# Designing a minibinder for an Acidobacteriaceae antibiotic biosynthesis monooxygenase

Target sequence: MFAHASEPSVYVVMWEFEVRSGCEEAFVEAYSPTGVWARLFRKSPEFLGVELVRSVKHPLRFFTLDAWTSRAAFEGFRQEYCESYETLDVKLAGLTEWERRIGAFPSE

Starting binder sequence: MKIEKFIKLVEKFANSDGSFEDFIEGLRKDGADREALLLAIFVASVYLFSKEDKNSEDPEILKEILKQLLEKYKKEIQ

In silico complex, binder last:
Amino acid sequence: MFAHASEPSVYVVMWEFEVRSGCEEAFVEAYSPTGVWARLFRKSPEFLGVELVRSVKHPLRFFTLDAWTSRAAFEGFRQEYCESYETLDVKLAGLTEWERRIGAFPSE
Amino acid sequence: MKIEKFIKLVEKFANSDGSFEDFIEGLRKDGADREALLLAIFVASVYLFSKEDKNSEDPEILKEILKQLLEKYKKEIQ
């Protein structure tokens, strides 16, 4: 639902990853629009979807974009599903050398 | 296809000439399905993020993300 309430916006979070050589297929499967992260997030009706982008110039560099109906929806999900979130984080940590939050729109 | 129309909708939203709801409705009227709407949201969000002075993190990274999202959008609407 994209309906206006008091803040007619969407909240998009952007992440960057350096994927370990040899882990590309497992990473893509997990972080794809139909992967385990997307399936977890879909427990919330406020989750709109995810997109995965692979750098052409740096083939082990990936980006994700996650869309929610609001910042509050995203933060609330992280609090409500914190154990599932952390379990998945730990399970998938071995696929990457590092990850970082690029930012969010609207910005904080 | 209507890539030029899409870009005009993004720029209208970016320049505050229309609301987010206007942006989404314009895409729906042009036949966008759910997947196309989501991609359009990502394109608009990354574009607007890249225009904020405090968010000039690596502009080449944001440009690459935008380019690939636009390519995905073009494939989705064909």

All structures and changes in binding described here are a computer model's predictions, not experimental observations.

## L38->F, I61->N and L69->Q

With L38->F, I61->N and L69->Q, the binder scored far below the starting design, which remained the current lead. Binder L38 had rested against target L48 and G49, binder I61 against target F63, and binder L69 against target E51, V53 and L65. The variant could not be placed reliably on the target. Making two hydrophobic contact residues polar may have hurt, but their effects could not be separated from that of the bulkier F38.

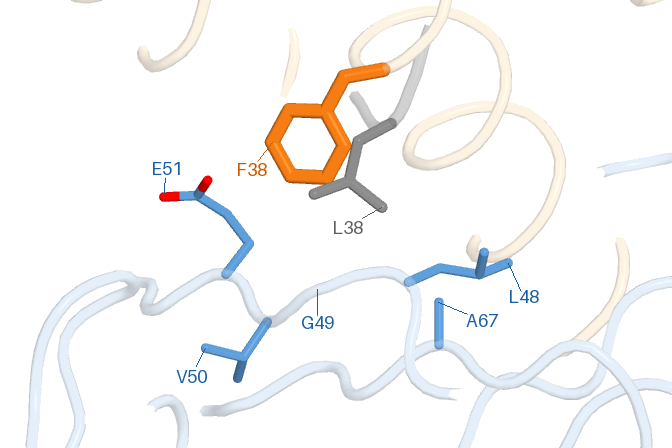
L38->F overlaid on the earlier design's pose near target L48, G49 and E51, with the old side chain gray, the new one orange and target residues blue. In every panel, a dashed line is a polar contact in that particular model; the text follows the consensus of the predictions, so the two can differ.

## I61->K

The replacement I61->K left predicted binding essentially unchanged and was not kept. The lysine preserved isoleucine's contact with target F63 and formed a salt bridge with target E16. It also brought a positive charge close to target R61 and R100, so attraction and repulsion may have cancelled.

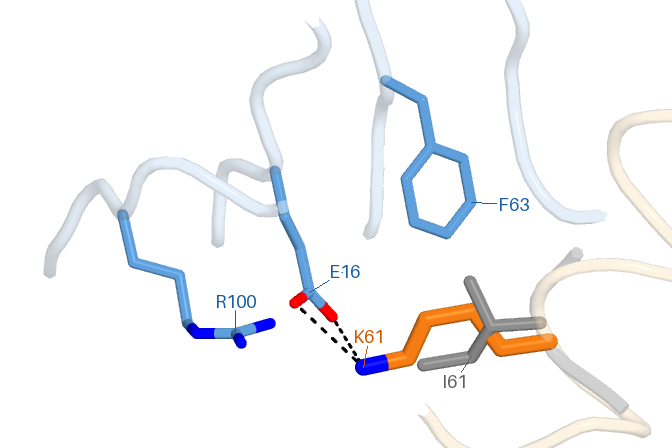
I61->K with target E16, F63 and R100.

## E21->D

A variant carrying E21->D scored level with the current lead and was set aside. The glutamate, in the binder's second helix, had made no lasting contact with the target, and the shorter aspartate only grazed target S9.

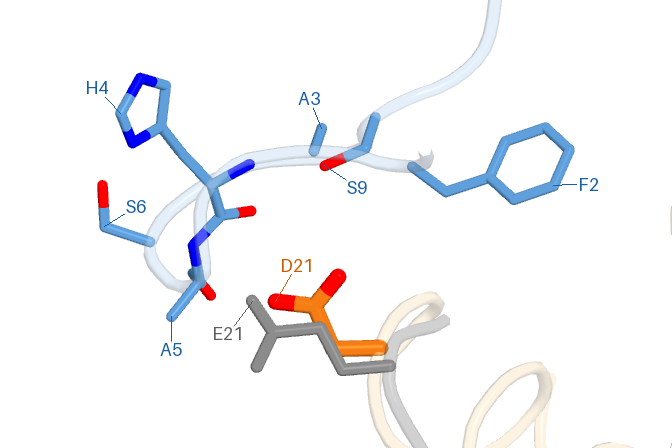
E21->D with target F2, H4 and S9.

## F42->Y

F42->Y was predicted to improve binding, and this variant became the current lead. In the binder's third helix, F42 had lain against target V12, V50, E51, L65, D66 and A67. Tyrosine kept the contacts with target V12, E51, L65 and A67, and added a hydrogen bond to the backbone of target G49. Its hydroxyl probably helped by meeting a polar partner at the edge of a mostly hydrophobic patch.

Other contacts changed too. Binder V46 reached target M14 and L65, and binder F13 reached target F105, while binder L38, L39 and E52 each gave up a contact.

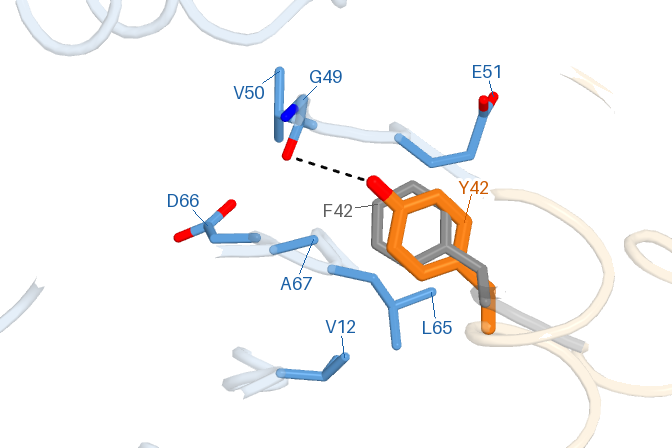
F42->Y with target V12, G49, E51, L65 and A67.

## E21->D, Y42->L and F49->M

Combining E21->D, Y42->L and F49->M gave a variant that underperformed the current lead in silico and was dropped. Binder L42 lacked tyrosine's hydrogen bond to target G49 and its contact with target A67. Binder M49 lost the ring's contact with target I102, and D21 made no steady contact. The binder also shifted on the target, undoing the recent gains at its F13 and V46. No single replacement could be blamed from this variant alone.

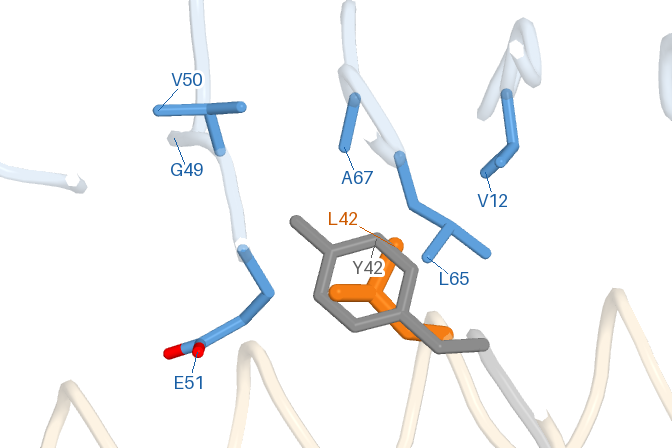
Y42->L with target V12, G49, E51, L65 and A67.

## Q68->T

With Q68->T, the binder scored below the current lead, which stayed in place. Q68, in the binder's fourth helix, had touched target V53 and hydrogen-bonded to the backbone of target R54. Threonine kept only the V53 contact, probably because it was too short to reach that backbone.

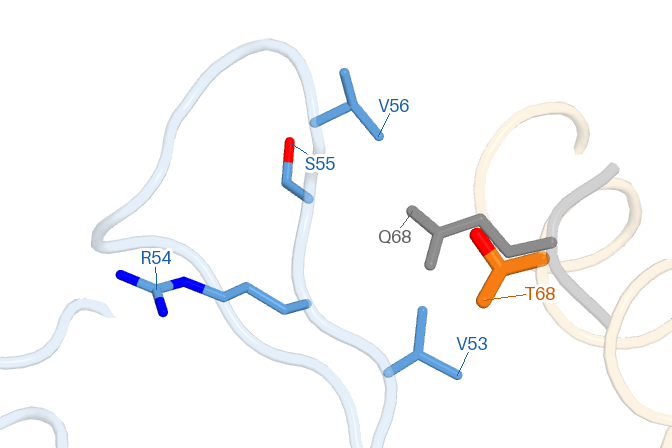
Q68->T with target V53 and R54.

## R34->K, F49->M and Q68->R

Together, R34->K, F49->M and Q68->R were predicted to impair binding severely and were discarded. Binder R34 and Q68 had hydrogen-bonded to the backbone at target L48 and R54, respectively. Binder F49 had covered target M14 and the strand from I102 to F105. Disturbing these separate anchors at once may have been too much, but no dependable bound arrangement emerged to show what had happened.

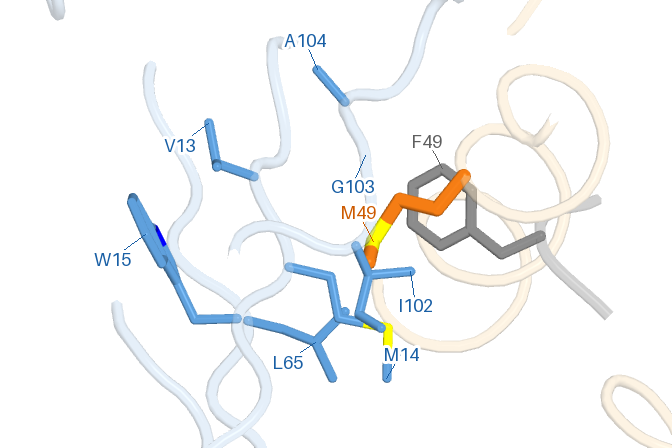
F49->M overlaid on the earlier design's pose near target M14, I102, G103 and A104.

## E21->D, L48->V and K72->R

The variant with E21->D, L48->V and K72->R outperformed the current lead in silico and took its place, carrying all three replacements forward. Binder D21 now touched target H4, whereas E21 had only brushed target P8. Binder V48 kept leucine's contact with target F105. Binder R72, like the lysine, formed a salt bridge with target E51 and a hydrogen bond to the backbone of target L52.

Elsewhere, binder D53 gained a salt bridge with target R100 and a contact with target I102, though it also approached the similarly charged target E16. The gain could not be assigned to one replacement, and E21->D alone had earlier made no clear difference.

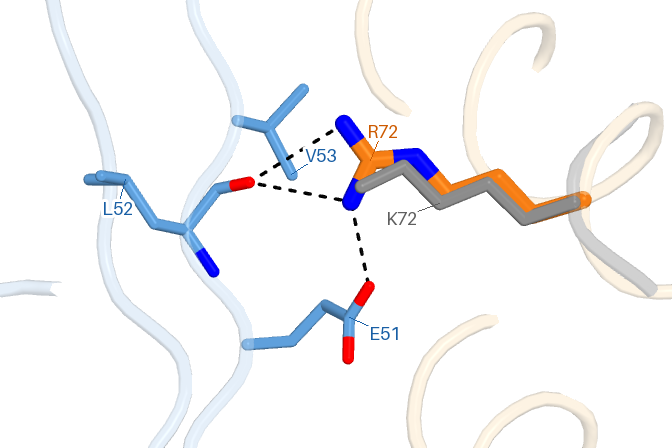
K72->R with target E51, L52 and V53.

## F49->M

On its own, F49->M scored below the current lead and was not adopted. Methionine still met target M14, G103, A104 and F105, but again lost target I102, as did binder D53. A broad, rigid ring probably covered this hydrophobic surface better than a slender, flexible chain. This suggested that F49->M had contributed to the poorer results of both earlier combinations containing it.

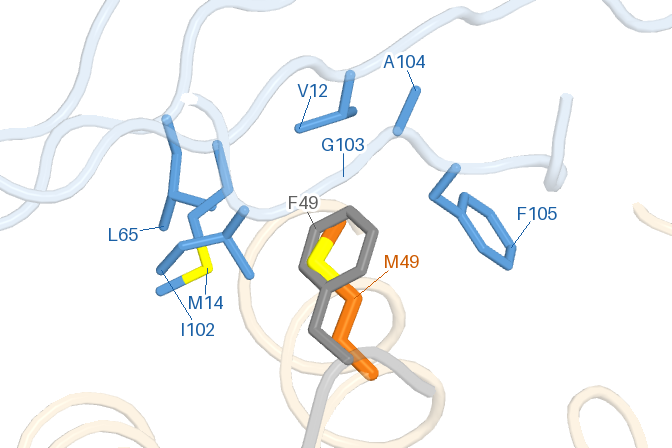
F49->M with target M14, I102, G103, A104 and F105.

## L69->F

L69->F was predicted to impair binding, so leucine stayed. Both side chains sat against target V53 and L65, and those contacts did not explain the difference. Farther away, binder D58 lost its salt bridge with target K57, and binder I61 lost contact with target S55. The larger ring may have nudged the fourth helix out of its preferred position.

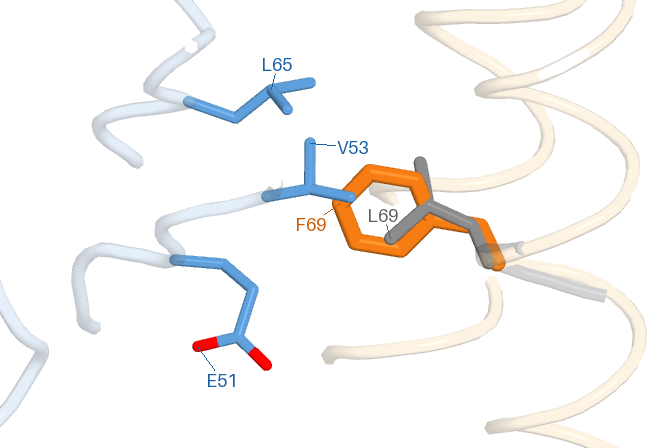
L69->F with target E51, V53 and L65.

## Q68->T with D21, V48 and R72 present

Made in the updated lead, Q68->T underperformed in silico and was again left out. Threonine once more retained target V53 but lost the hydrogen bond to the backbone of target R54. New hydrogen bonds from binder Y42 and E64 evidently did not compensate. The same loss in two backgrounds strengthened the inference that glutamine's reach mattered.

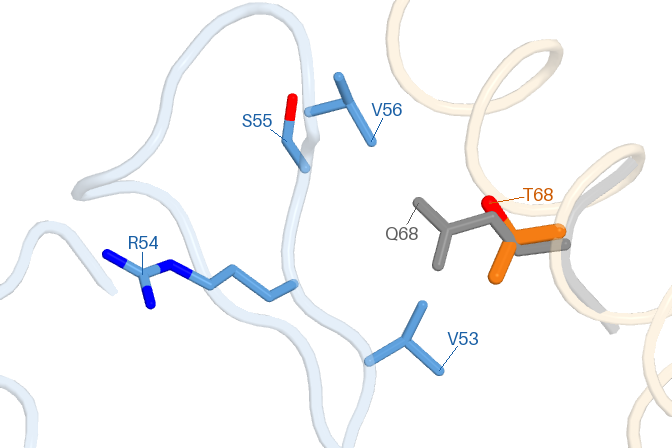
Q68->T with target V53, R54 and S55.

## S45->A

Predicted binding held steady with S45->A, and the current lead was retained. Alanine nestled against target V12 and F105 just as serine had. The hydroxyl therefore seemed dispensable at this third-helix position, where either small side chain fitted.

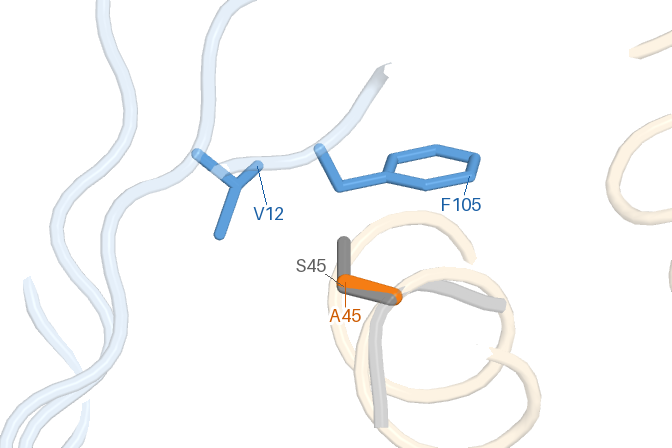
S45->A with target V12 and F105.

## Y42->L, S45->A and V46->A

The combination of Y42->L, S45->A and V46->A scored on a par with the current lead and was not carried forward. Binder L42 lost the hydrogen bond to target G49 and the contact with target A67, while A45 preserved serine's contacts. Binder A46 only skimmed target L65, where valine had engaged both L65 and M14.

New contacts from binder L38 to target G49 and from binder L69 to target E51 may have offset these losses. Tyrosine's hydrogen bond thus appeared useful but not essential in every setting.

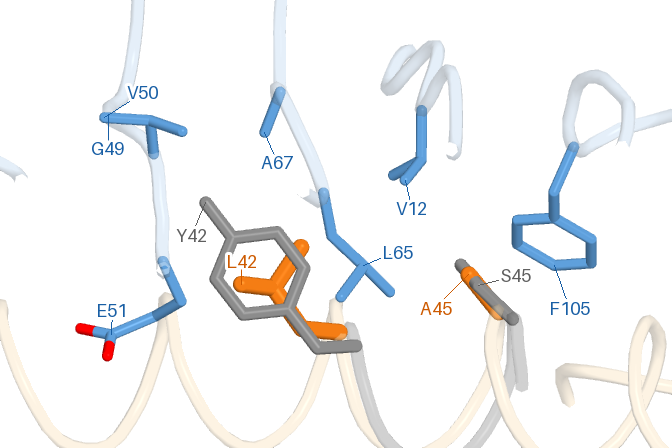
Y42->L and S45->A with target V12, G49, L65, A67 and F105.

## R34->V, F49->L and S56->E

A variant bearing R34->V, F49->L and S56->E fell far short of the current lead in silico and was dropped. Valine's side chain could not reproduce binder R34's hydrogen bond to target L48, and leucine offered less surface than binder F49 for covering target M14 and I102 to F105. Binder S56, in a loop, had only lightly touched target R100. Without a trustworthy complex for the variant, the individual effects remained unresolved.

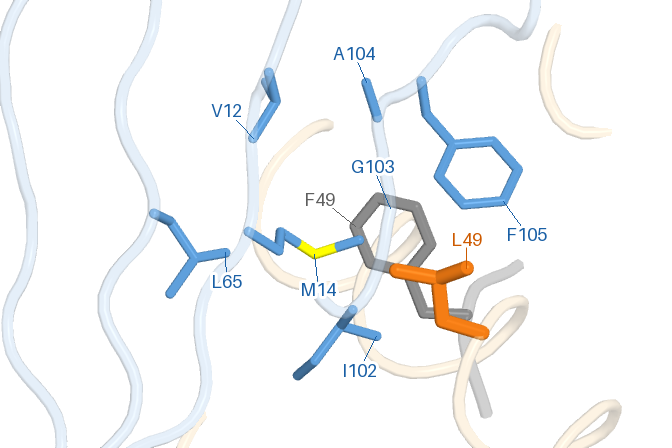
F49->L with target M14, I102, G103, A104 and F105.

## L69->H

L69->H was predicted to impair binding drastically and was not retained. Leucine had lain against target V53 and L65, whereas the histidine variant yielded no credible bound structure. A polar ring was probably a poor match for these hydrophobic residues. Together with the phenylalanine and glutamine variants, this suggested that the site preferred a nonpolar side chain of leucine's size.

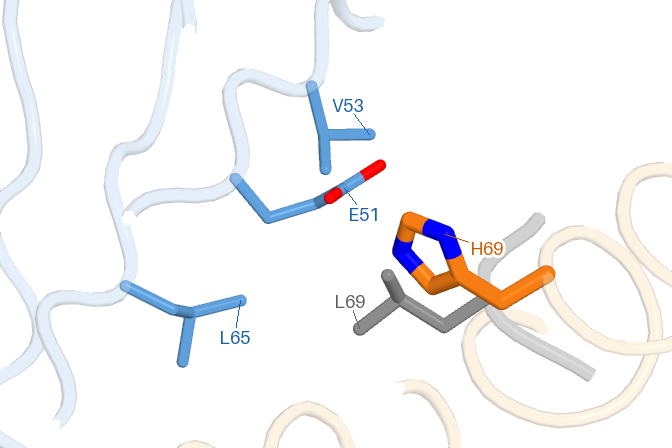
L69->H overlaid on the earlier design's pose near target E51, V53 and L65.

## R72->M

R72->M made no appreciable difference to predicted binding, and the current lead kept its arginine. Methionine lay against target E51 but gave up both the salt bridge to it and the hydrogen bond to target L52. Those polar interactions may have contributed little overall, since forming them also requires shedding bound water.

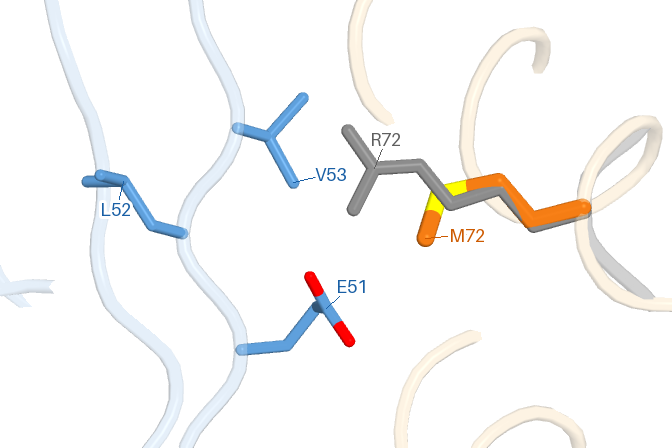
R72->M with target E51, L52 and V53.

## The final design

The best design overall carried E21->D, F42->Y, L48->V and K72->R. It outperformed the starting binder in silico, and its interface was predicted with confidence.

Final binder sequence: MKIEKFIKLVEKFANSDGSFDDFIEGLRKDGADREALLLAIYVASVYVFSKEDKNSEDPEILKEILKQLLERYKKEIQ

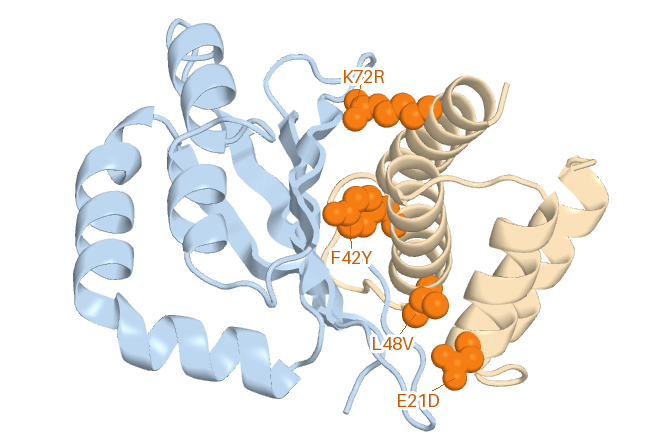
The final complex, with the target pale blue, the binder pale orange and side chains that differ from the start shown as orange spheres.

## What this target wants from a binder

The predictions favor hydrophobic coverage of the target's strands by the binder's third and fourth helices, with hydrogen bonds to the target backbone around the edges. They favor phenylalanine at binder position 49, over target M14 and I102 to F105, and leucine at 69, against target V53 and L65. At binder position 68, they favor glutamine, which reaches the backbone of target R54. Tyrosine is preferred to phenylalanine at binder position 42, where it meets target V12, L65 and the G49 backbone, although leucine was tolerated alongside A45 and A46.

The binder has more latitude at 45 (serine or alanine), 61 (isoleucine or lysine), 72 (arginine or methionine) and 21 (either acidic residue). Its R34 and L38 were changed only in combinations that scored poorly, so keeping them is a precaution. The predictions argue most clearly against methionine at 49, threonine at 68, and a bulky or polar ring at 69.